Biochemist: A tryptophan sits on a strand of this target, amid valines, methionines and prolines, and a nanobody is modelled against that patch. The target is an SseB family protein from Nocardia, possibly just one domain of it.

Target sequence: MGDEDGVARFRSEVAAFYAGFGQSELLVSAFRDAVLFVPLTGDDRIFTSEVGGVHWICAFTSVEELAAYWQRRGAVTPPREYRYHTLRGDRLAEYAAGRAKPTGVMVDAVGTTPMAFPPAIQEDQKGTATVGVV

Starting nanobody: QVKLQESGGGLVQPGGSLRLSCASSVPISRILLIGWYRQAPGKQRELVAGITNGGLTYYADSVKGRFTISRDDAKNTVFLQMNSLTTEDTAVYYCNALLFTPRGLQEYWGQGTQVTVSS

Backbone model:
């Protein structure tokens, strides 16, 4: 419902990157403001995958993108418990930063324009930090 | 299958610089994350730097301010500029790519390039 309006700017910034005109600062800002679907495990923890030594939270701009992800993982039917939260990107970034292991966010991983956000890099000073999602 | 070829390693004196390259057999615009890892003798492989398809970078604390990762989509190549090198940077450096494929999220490794920092 309101989530579709809450992701429009994010989708636009992602599209700009795929068209070759993206700006990382605008992308990060749009991500932080976006309202995303975040799947949960059966014990109500945020679902993650580990690849490349990094834990990845899989987040989605729509229920359709989430459903496509579960289909691609080989499930003919969705898991018996279809659990997810809707979370703003800034809250998701805070969650990822609090984890003991390096944790990034991957948005719309099976869609036509997936976008990765890396683990947070510890910042020494404001203004010198490389853009980090978490 | 994605193939990654590292180059640019070698012998350098402390305080010197090297620029590593990772050439990809597929367009790097399709690669979600490209990372540089290193492994020194007797140590575990560690992530040193990474760059995403959104141009977002991160660095390990041990190299922040000295190393710069960048990408050139036209050359299909990712670079690691290494400045102010010390003997503790001596290692084999590996390029790693993370892609989403019909088989799911997959990672690919290069063969590695040796960097030796010695007087």
């Amino acid at each position: 419902m309101g989530d579709e309006d809450g992701v429009a700017r994010f989708r636009s910034e992602v599209a700009a990157f795929y068209a070759g005109f993206g700006q990382s600062e605008l992308l990060v800002s749009a991500f932080r403001d976006a309202v995303l679907f975040v799947p949960l495990t059966g014990d109500d923890r945020i679902f993650t995958s580990e690849v490349g030594g990094v834990h990845w939270i899989c987040a989605f701009t729509s229920v359709e993108e989430l459903a496509a992800y579960w289909q691609r993982r080989g499930a003919v039917t969705p898991p018996r418990e279809y659990r997810y939260h809707t979370l703003r990107g800034d809250r998701l970034a805070e969650y990822a930063a609090g984890r003991a292991k390096p944790t990034g966010v991957m948005v719309d991983a099976v869609g036509t324009t997936p976008m990765a956000f890396p683990p947070a890099i510890q910042e020494d000073q404001k203004g010198t930090a490389t853009v980090g999602v978490v | 299958q994605v193939k990654l070829q590292e180059s640019g390693g070698g012998l350098v004196q402390p305080g010197g610089s090297l620029r590593l390259s990772c050439a990809s057999s597929v367009p790097i615009s399709r690669i979600l994350l490209i990372g540089w890892y290193r492994q020194a003798p007797g140590k575990q492989r560690e992530l040193v730097a990474g760059i995403t398809n959104g141009g977002l970078t991160y660095y390990a604390d041990s190299v922040k301010g000295r190393f710069t990762i960048s990408r050139d989509d036209a050359k299909n190549t990712v670079f690691l500029q290494m400045n102010s090198l010390t003997t503790e940077d001596t290692a084999v450096y590996y390029c790693n790519a993370l892609l989403f494929t019909p088989r799911g999220l997959q990672e690919y490794w290069g063969q590695g390039t040796q960097v030796t920092v010695s007087s």

Structural biologist: That is the target's Trp56, counting sequentially along each chain rather than by an antibody numbering scheme. All the structures here are computed, and each mutation's effect is deduced from the predicted interface, with nothing measured.

Biochemist: What happens with Gly54Ala+Leu98Asn+Phe100Lys?

Structural biologist: Predicted affinity rises. In CDR2, Ala54 keeps the backbone hydrogen bond to the target's Ser24, and its added methyl group reaches Phe17. In CDR3, Asn98 stays against the target's Val51 but gives up the leucine's contact with Trp56, while Lys100 lies on Pro114 instead of Ala109 and Val110. The binder's Asn53 loses its hydrogen bonds to the target backbone. With the mutations arriving together, none can take the credit alone. All three carry forward in the running best.

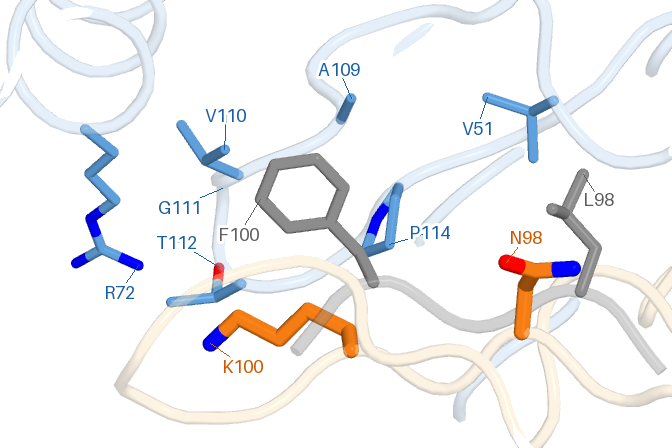
Phe100Lys and Leu98Asn near the target's Val51, Val110 and Pro114, with old side chains gray, new ones orange and target residues blue. Dashes in these pictures mark polar contacts in a single prediction; the text follows the consensus of the predictions, so the two can differ.

Biochemist: And Leu33Phe, in CDR1?

Structural biologist: The modelled interface improves. The leucine touches the target's Trp56 and Met106; the phenylalanine keeps only Trp56, and the nanobody shifts its pose. The binder's Thr52 now meets the target's Phe117, and Asn53 regains its hydrogen bonds to the backbone of Pro114 and Ala116. An aromatic ring beside the tryptophan may seat CDR2 more snugly, even though the binder's Leu32 and Tyr58 give up some packing. Phe33 joins the running best.

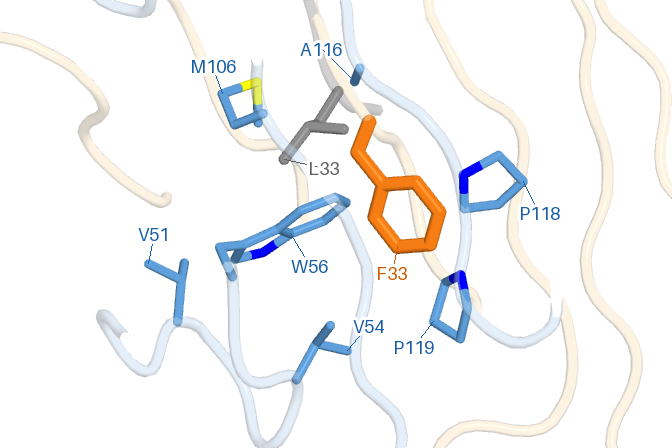
Leu33Phe with the target's Trp56, Val54, Met106 and Pro119.

Biochemist: How does Phe33Tyr compare?

Structural biologist: It is predicted to be damaging. Both rings rest on the target's Trp56, so the contacts don't explain the difference. Possibly the added hydroxyl is costly to bury among nonpolar neighbors. Phe33 stays.

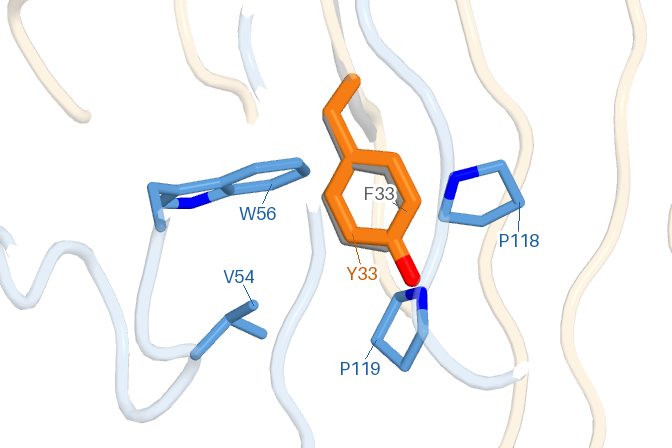
Phe33Tyr beside the target's Val54, Trp56, Pro118 and Pro119.

Biochemist: What about Leu32Ser+Leu56Ser+Arg103Lys?

Structural biologist: Predicted affinity falls steeply, and the nanobody can no longer be placed reliably. In the running best, CDR1's Leu32 covers the target's Met106 and Pro114, and CDR2's Leu56 covers Val28, Phe117 and Pro118. Arg103, in CDR3, only grazes the target's Arg72. Replacing the leucines with small polar serines probably strips away hydrophobic packing, though the blame can't be divided. None of these is kept.

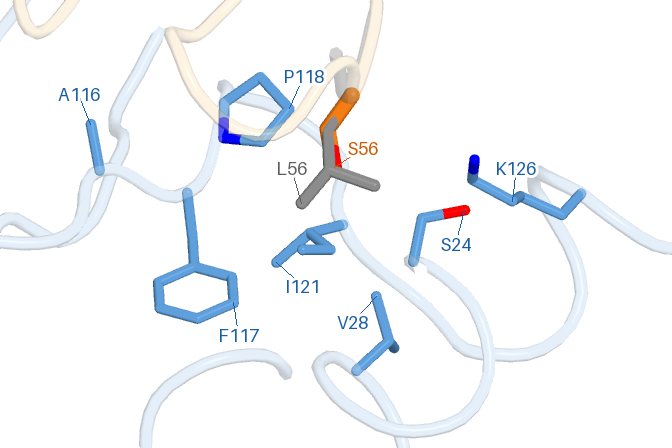
Leu56Ser, laid onto the earlier design's pose, near the target's Val28, Phe117 and Pro118.

Biochemist: What does Glu107Ser do in CDR3?

Structural biologist: That mutation is predicted to be advantageous. The glutamate lies against the target's Val51 and hydrogen bonds to the backbone of Gly52. Serine keeps the Val51 contact without that bond, and the binder's Leu105 now reaches Val51 too. A small, neutral side chain may suit this nonpolar spot better than a carboxylate, which prefers to stay hydrated. The running best takes Ser107.

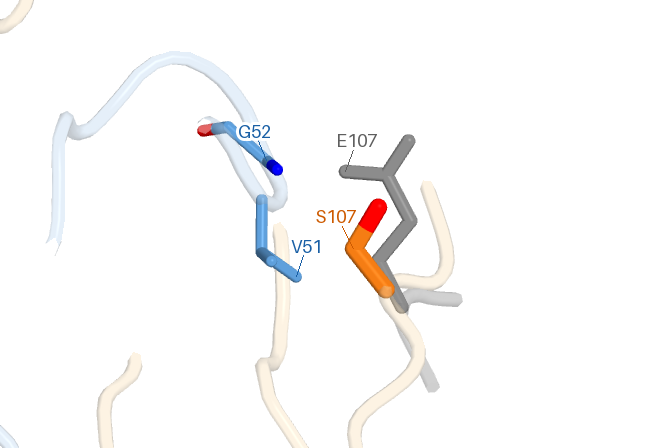
Glu107Ser next to the target's Val51 and Gly52.

Biochemist: On that background, what comes of Phe33Leu?

Structural biologist: The modelled interface deteriorates badly. In the running best, Phe33 now spans the target's Val54, Trp56 and Pro119, whereas leucine touches Trp56 and Ala116. The pose moves, separating the binder's Tyr37 from the target's Gly53, Leu47 from Pro102, and Thr52 from Phe117. New packing by the binder's Leu32 and Tyr58 doesn't compensate. The flat ring seems to set how the whole nanobody sits, and it is retained.

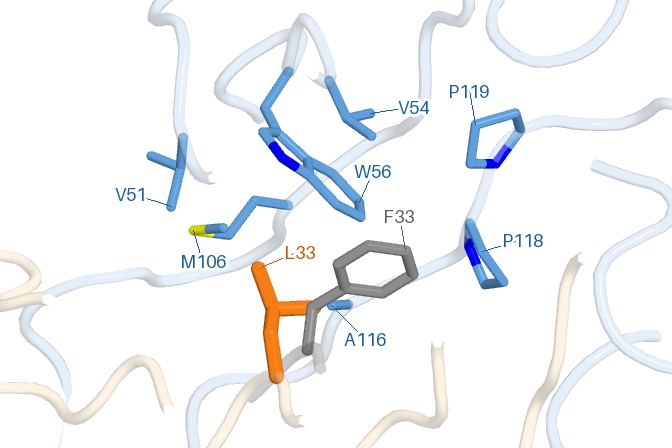
Phe33Leu among the target's Val54, Trp56, Ala116 and Pro119.

Biochemist: Suppose the design is Phe33Leu+Thr57Arg+Asn98Leu.

Structural biologist: Then predicted affinity drops sharply. Of the ring's partners, Leu33 keeps only the target's Trp56. In CDR2, Thr57 has a backbone hydrogen bond to the target's Gln125, while the arginine merely brushes Pro118. Leu98 adds contact with Trp56 but forfeits the asparagine's hydrogen bond to the Val51 backbone. Phe33Leu is already very costly alone, so this says little about the other two, except that together they don't rescue it. The running best is unchanged.

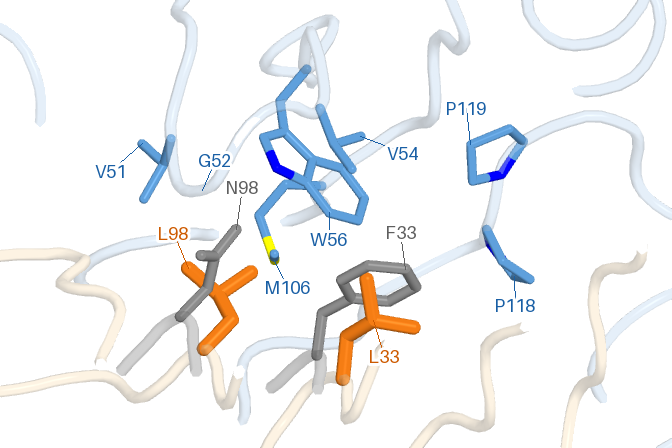
Phe33Leu and Asn98Leu with the target's Val51, Val54 and Trp56.

Biochemist: And Phe33Met+Leu56Phe+Tyr58Ile?

Structural biologist: The combination is predicted to be severely damaging, with no dependable binding arrangement. It replaces the ring on the target's Trp56, enlarges the leucine on Val28, Phe117 and Pro118, and swaps out the CDR2 tyrosine lying along Pro119 and Ala120. Every replacement is hydrophobic, which suggests that shape matters as well as greasiness, though no single mutation is isolated. The design is dropped.

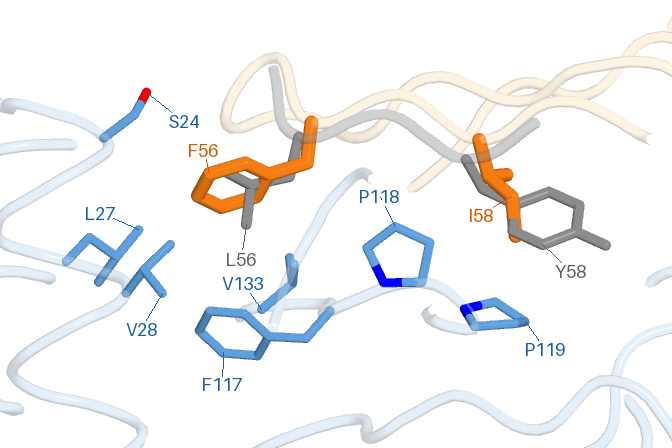
Leu56Phe and Tyr58Ile near the target's Val28, Phe117, Pro118 and Pro119.

Biochemist: How does Leu32Tyr fare?

Structural biologist: The modelled interface deteriorates. Tyrosine touches the same target residues as leucine, Met106 and Pro114, but the binder's Asn53 loses its hydrogen bond to the Ala116 backbone, and Leu56 loses contact with Gln125. The bulkier ring may nudge CDR2 out of position. Leu32 remains.

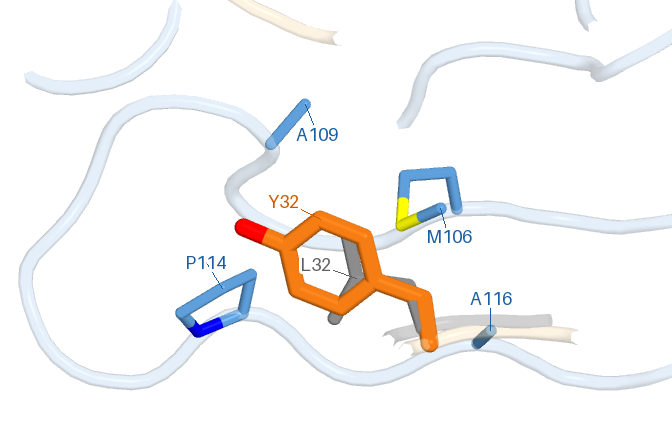
Leu32Tyr beside the target's Met106, Pro114 and Ala116.

Biochemist: What of Lys100Arg?

Structural biologist: It is predicted to be tolerated, with essentially no change. In the running best, Lys100 now leans on the target's Val110 and hydrogen bonds to the backbone of Gly111, and arginine does the same. Each offers a long stem and a hydrogen-bond donor at the tip, which probably makes them interchangeable here. The lysine is kept.

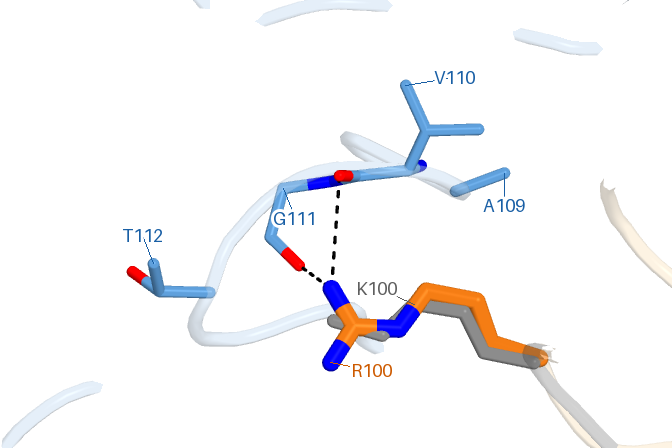
Lys100Arg at the target loop containing Ala109, Val110, Gly111 and Thr112.

Biochemist: And Tyr58Phe?

Structural biologist: Predicted affinity holds about level. Either ring lies along the target's Pro119 and Ala120, so the tyrosine's hydroxyl appears to contribute little. The running best still has Tyr58.

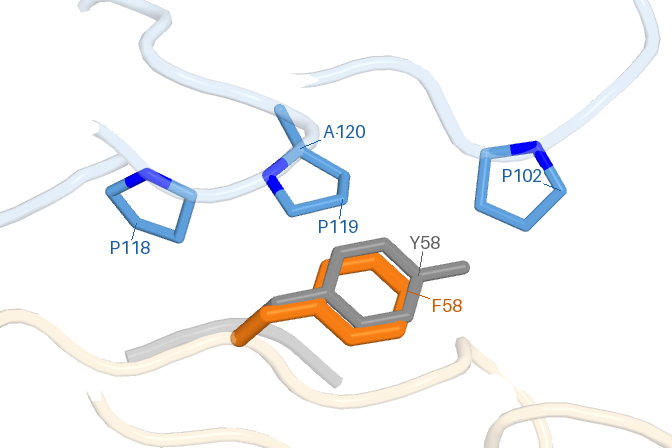
Tyr58Phe alongside the target's Pro118, Pro119 and Ala120.

Biochemist: What does Thr52Ile do in CDR2?

Structural biologist: Predicted affinity falls a long way. Threonine fits against the target's Ala116, Phe117 and Pro118, and isoleucine loses Phe117. Hydrogen bonds also go, from the binder's Asn53 to the Ala116 backbone and from Asn98 to the Val51 backbone, although the binder's Ala54 picks up Met115. Both side chains are beta-branched, so the likely trouble is extra bulk in a tight space, or the missing hydroxyl. Thr52 stays.

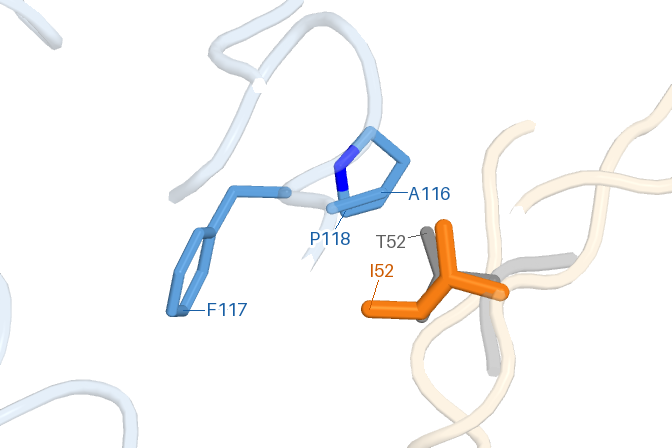
Thr52Ile against the target's Ala116, Phe117 and Pro118.

Biochemist: How about Phe33Asn?

Structural biologist: This is predicted to be highly damaging, and the complex has no trustworthy pose. A short polar amide presumably can't cover the target's Val54, Trp56 and Pro119 as the ring does. Taken with leucine and tyrosine, it suggests that the position favors a side chain both aromatic and wholly nonpolar. Phe33 is retained.

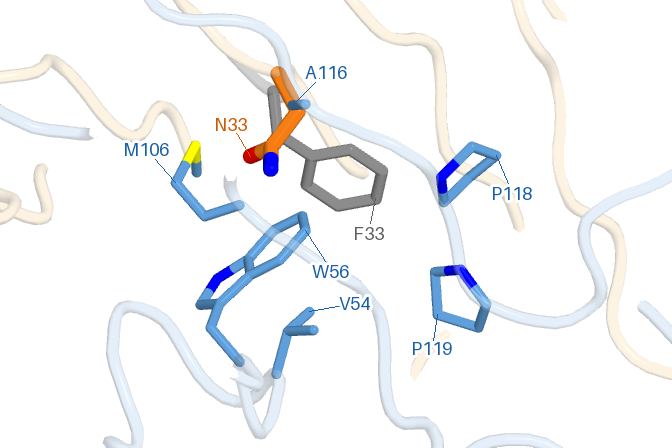
Phe33Asn, laid onto the earlier design's pose, near the target's Val54, Trp56 and Pro119.

Biochemist: And Leu32Glu?

Structural biologist: The modelled interface deteriorates drastically, leaving the nanobody's position uncertain. Leucine sits on the target's Met106 and Pro114, neither of which can offset a buried negative charge. Since tyrosine also does worse here, a medium-sized aliphatic side chain seems the closest match. The running best keeps its leucine.

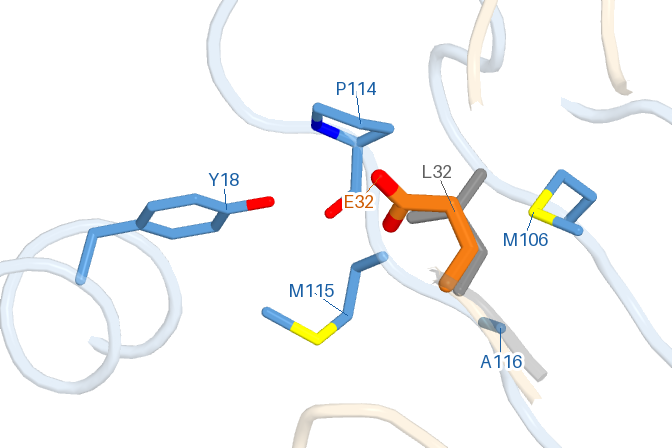
Leu32Glu, laid onto the earlier design's pose, near the target's Met106, Pro114 and Met115.

Biochemist: What happens with Leu105Met in CDR3?

Structural biologist: Predicted affinity hardly moves. Methionine preserves the leucine's contacts with the target's Val51 and Met106 and extends to Trp56. This hydrophobic patch apparently accepts either shape, and an extra contact need not bring a gain. Leu105 stays.

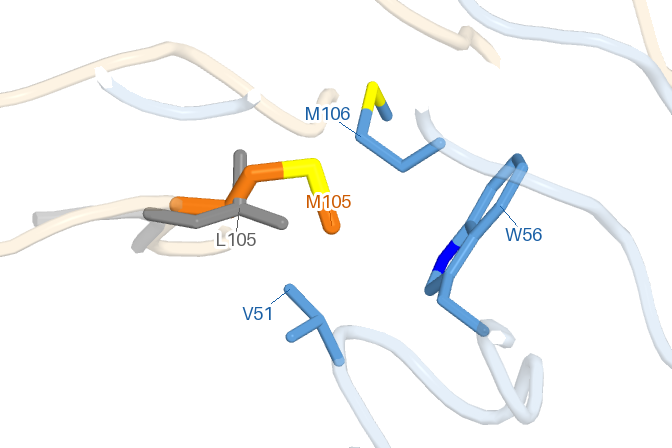
Leu105Met with the target's Val51, Trp56 and Met106.

Biochemist: And Tyr58Ser?

Structural biologist: The modelled interface improves. Where the ring lies on the target's Pro119 and Ala120, serine touches Pro118 and hydrogen bonds to the Pro119 backbone. The binder's Phe33 also reaches Pro118, and framework Leu47 reaches Ile121. Against that, the binder's Tyr37 loses a hydrogen bond to the Gly52 backbone, Leu56 leaves Gln125, and Glu46 approaches the target's like-charged Glu123. Since phenylalanine changes little, the gain may come from a short side chain letting this loop draw closer and bond to it. Ser58 enters the running best.

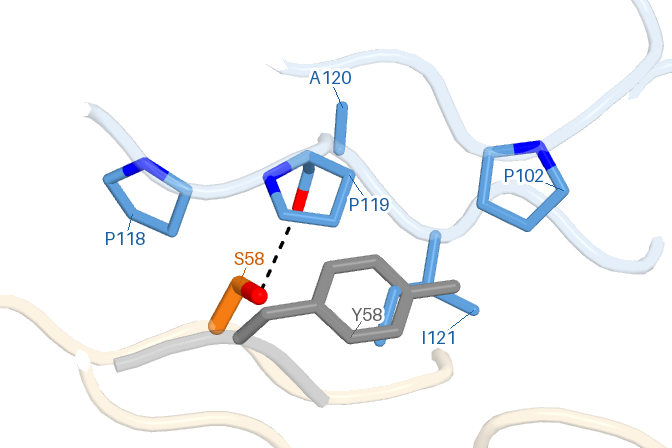
Tyr58Ser near the target's Pro118, Pro119, Ala120 and Ile121.

Biochemist: Which design comes out best overall?

Structural biologist: The one carrying Leu33Phe+Gly54Ala+Tyr58Ser+Leu98Asn+Phe100Lys+Glu107Ser. Its predicted affinity is far above that of the starting nanobody, and its interface is modelled with confidence.

Final nanobody: QVKLQESGGGLVQPGGSLRLSCASSVPISRILFIGWYRQAPGKQRELVAGITNAGLTSYADSVKGRFTISRDDAKNTVFLQMNSLTTEDTAVYYCNANLKTPRGLQSYWGQGTQVTVSS

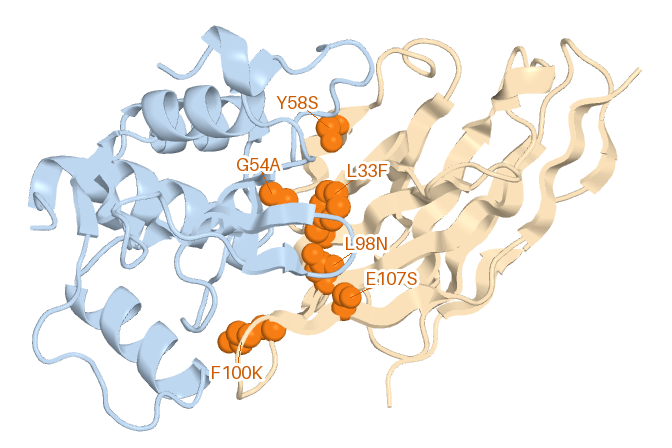
The whole final complex, with the target pale blue, the binder pale orange and side chains that differ from the start as orange spheres.

Biochemist: So what does this target want from a binder?

Structural biologist: The predictions favor closely fitted hydrophobic packing, bordered by hydrogen bonds to the target's backbone. The clearest preference is for the binder's Phe33, over the target's Val54, Trp56, Pro118 and Pro119, with Leu32 beside it on Met106 and Pro114. In CDR2 they favor compact Thr52 against the target's Ala116 to Pro118, and small, polar Ser58 at the Pro119 backbone. The binder's Asn53 supplies hydrogen bonds and Leu56 packs on Val28, Phe117 and Pro118, though neither is varied alone.

In CDR3, serine is preferred to glutamate at 107, position 100 accepts lysine or arginine, and 105 accepts leucine or methionine. Ala54 and Asn98 are supported only as part of a group. The predictions argue against charge or a bulky ring at 32, isoleucine at 52, and shrinking the ring at 33 or adding a hydroxyl to it.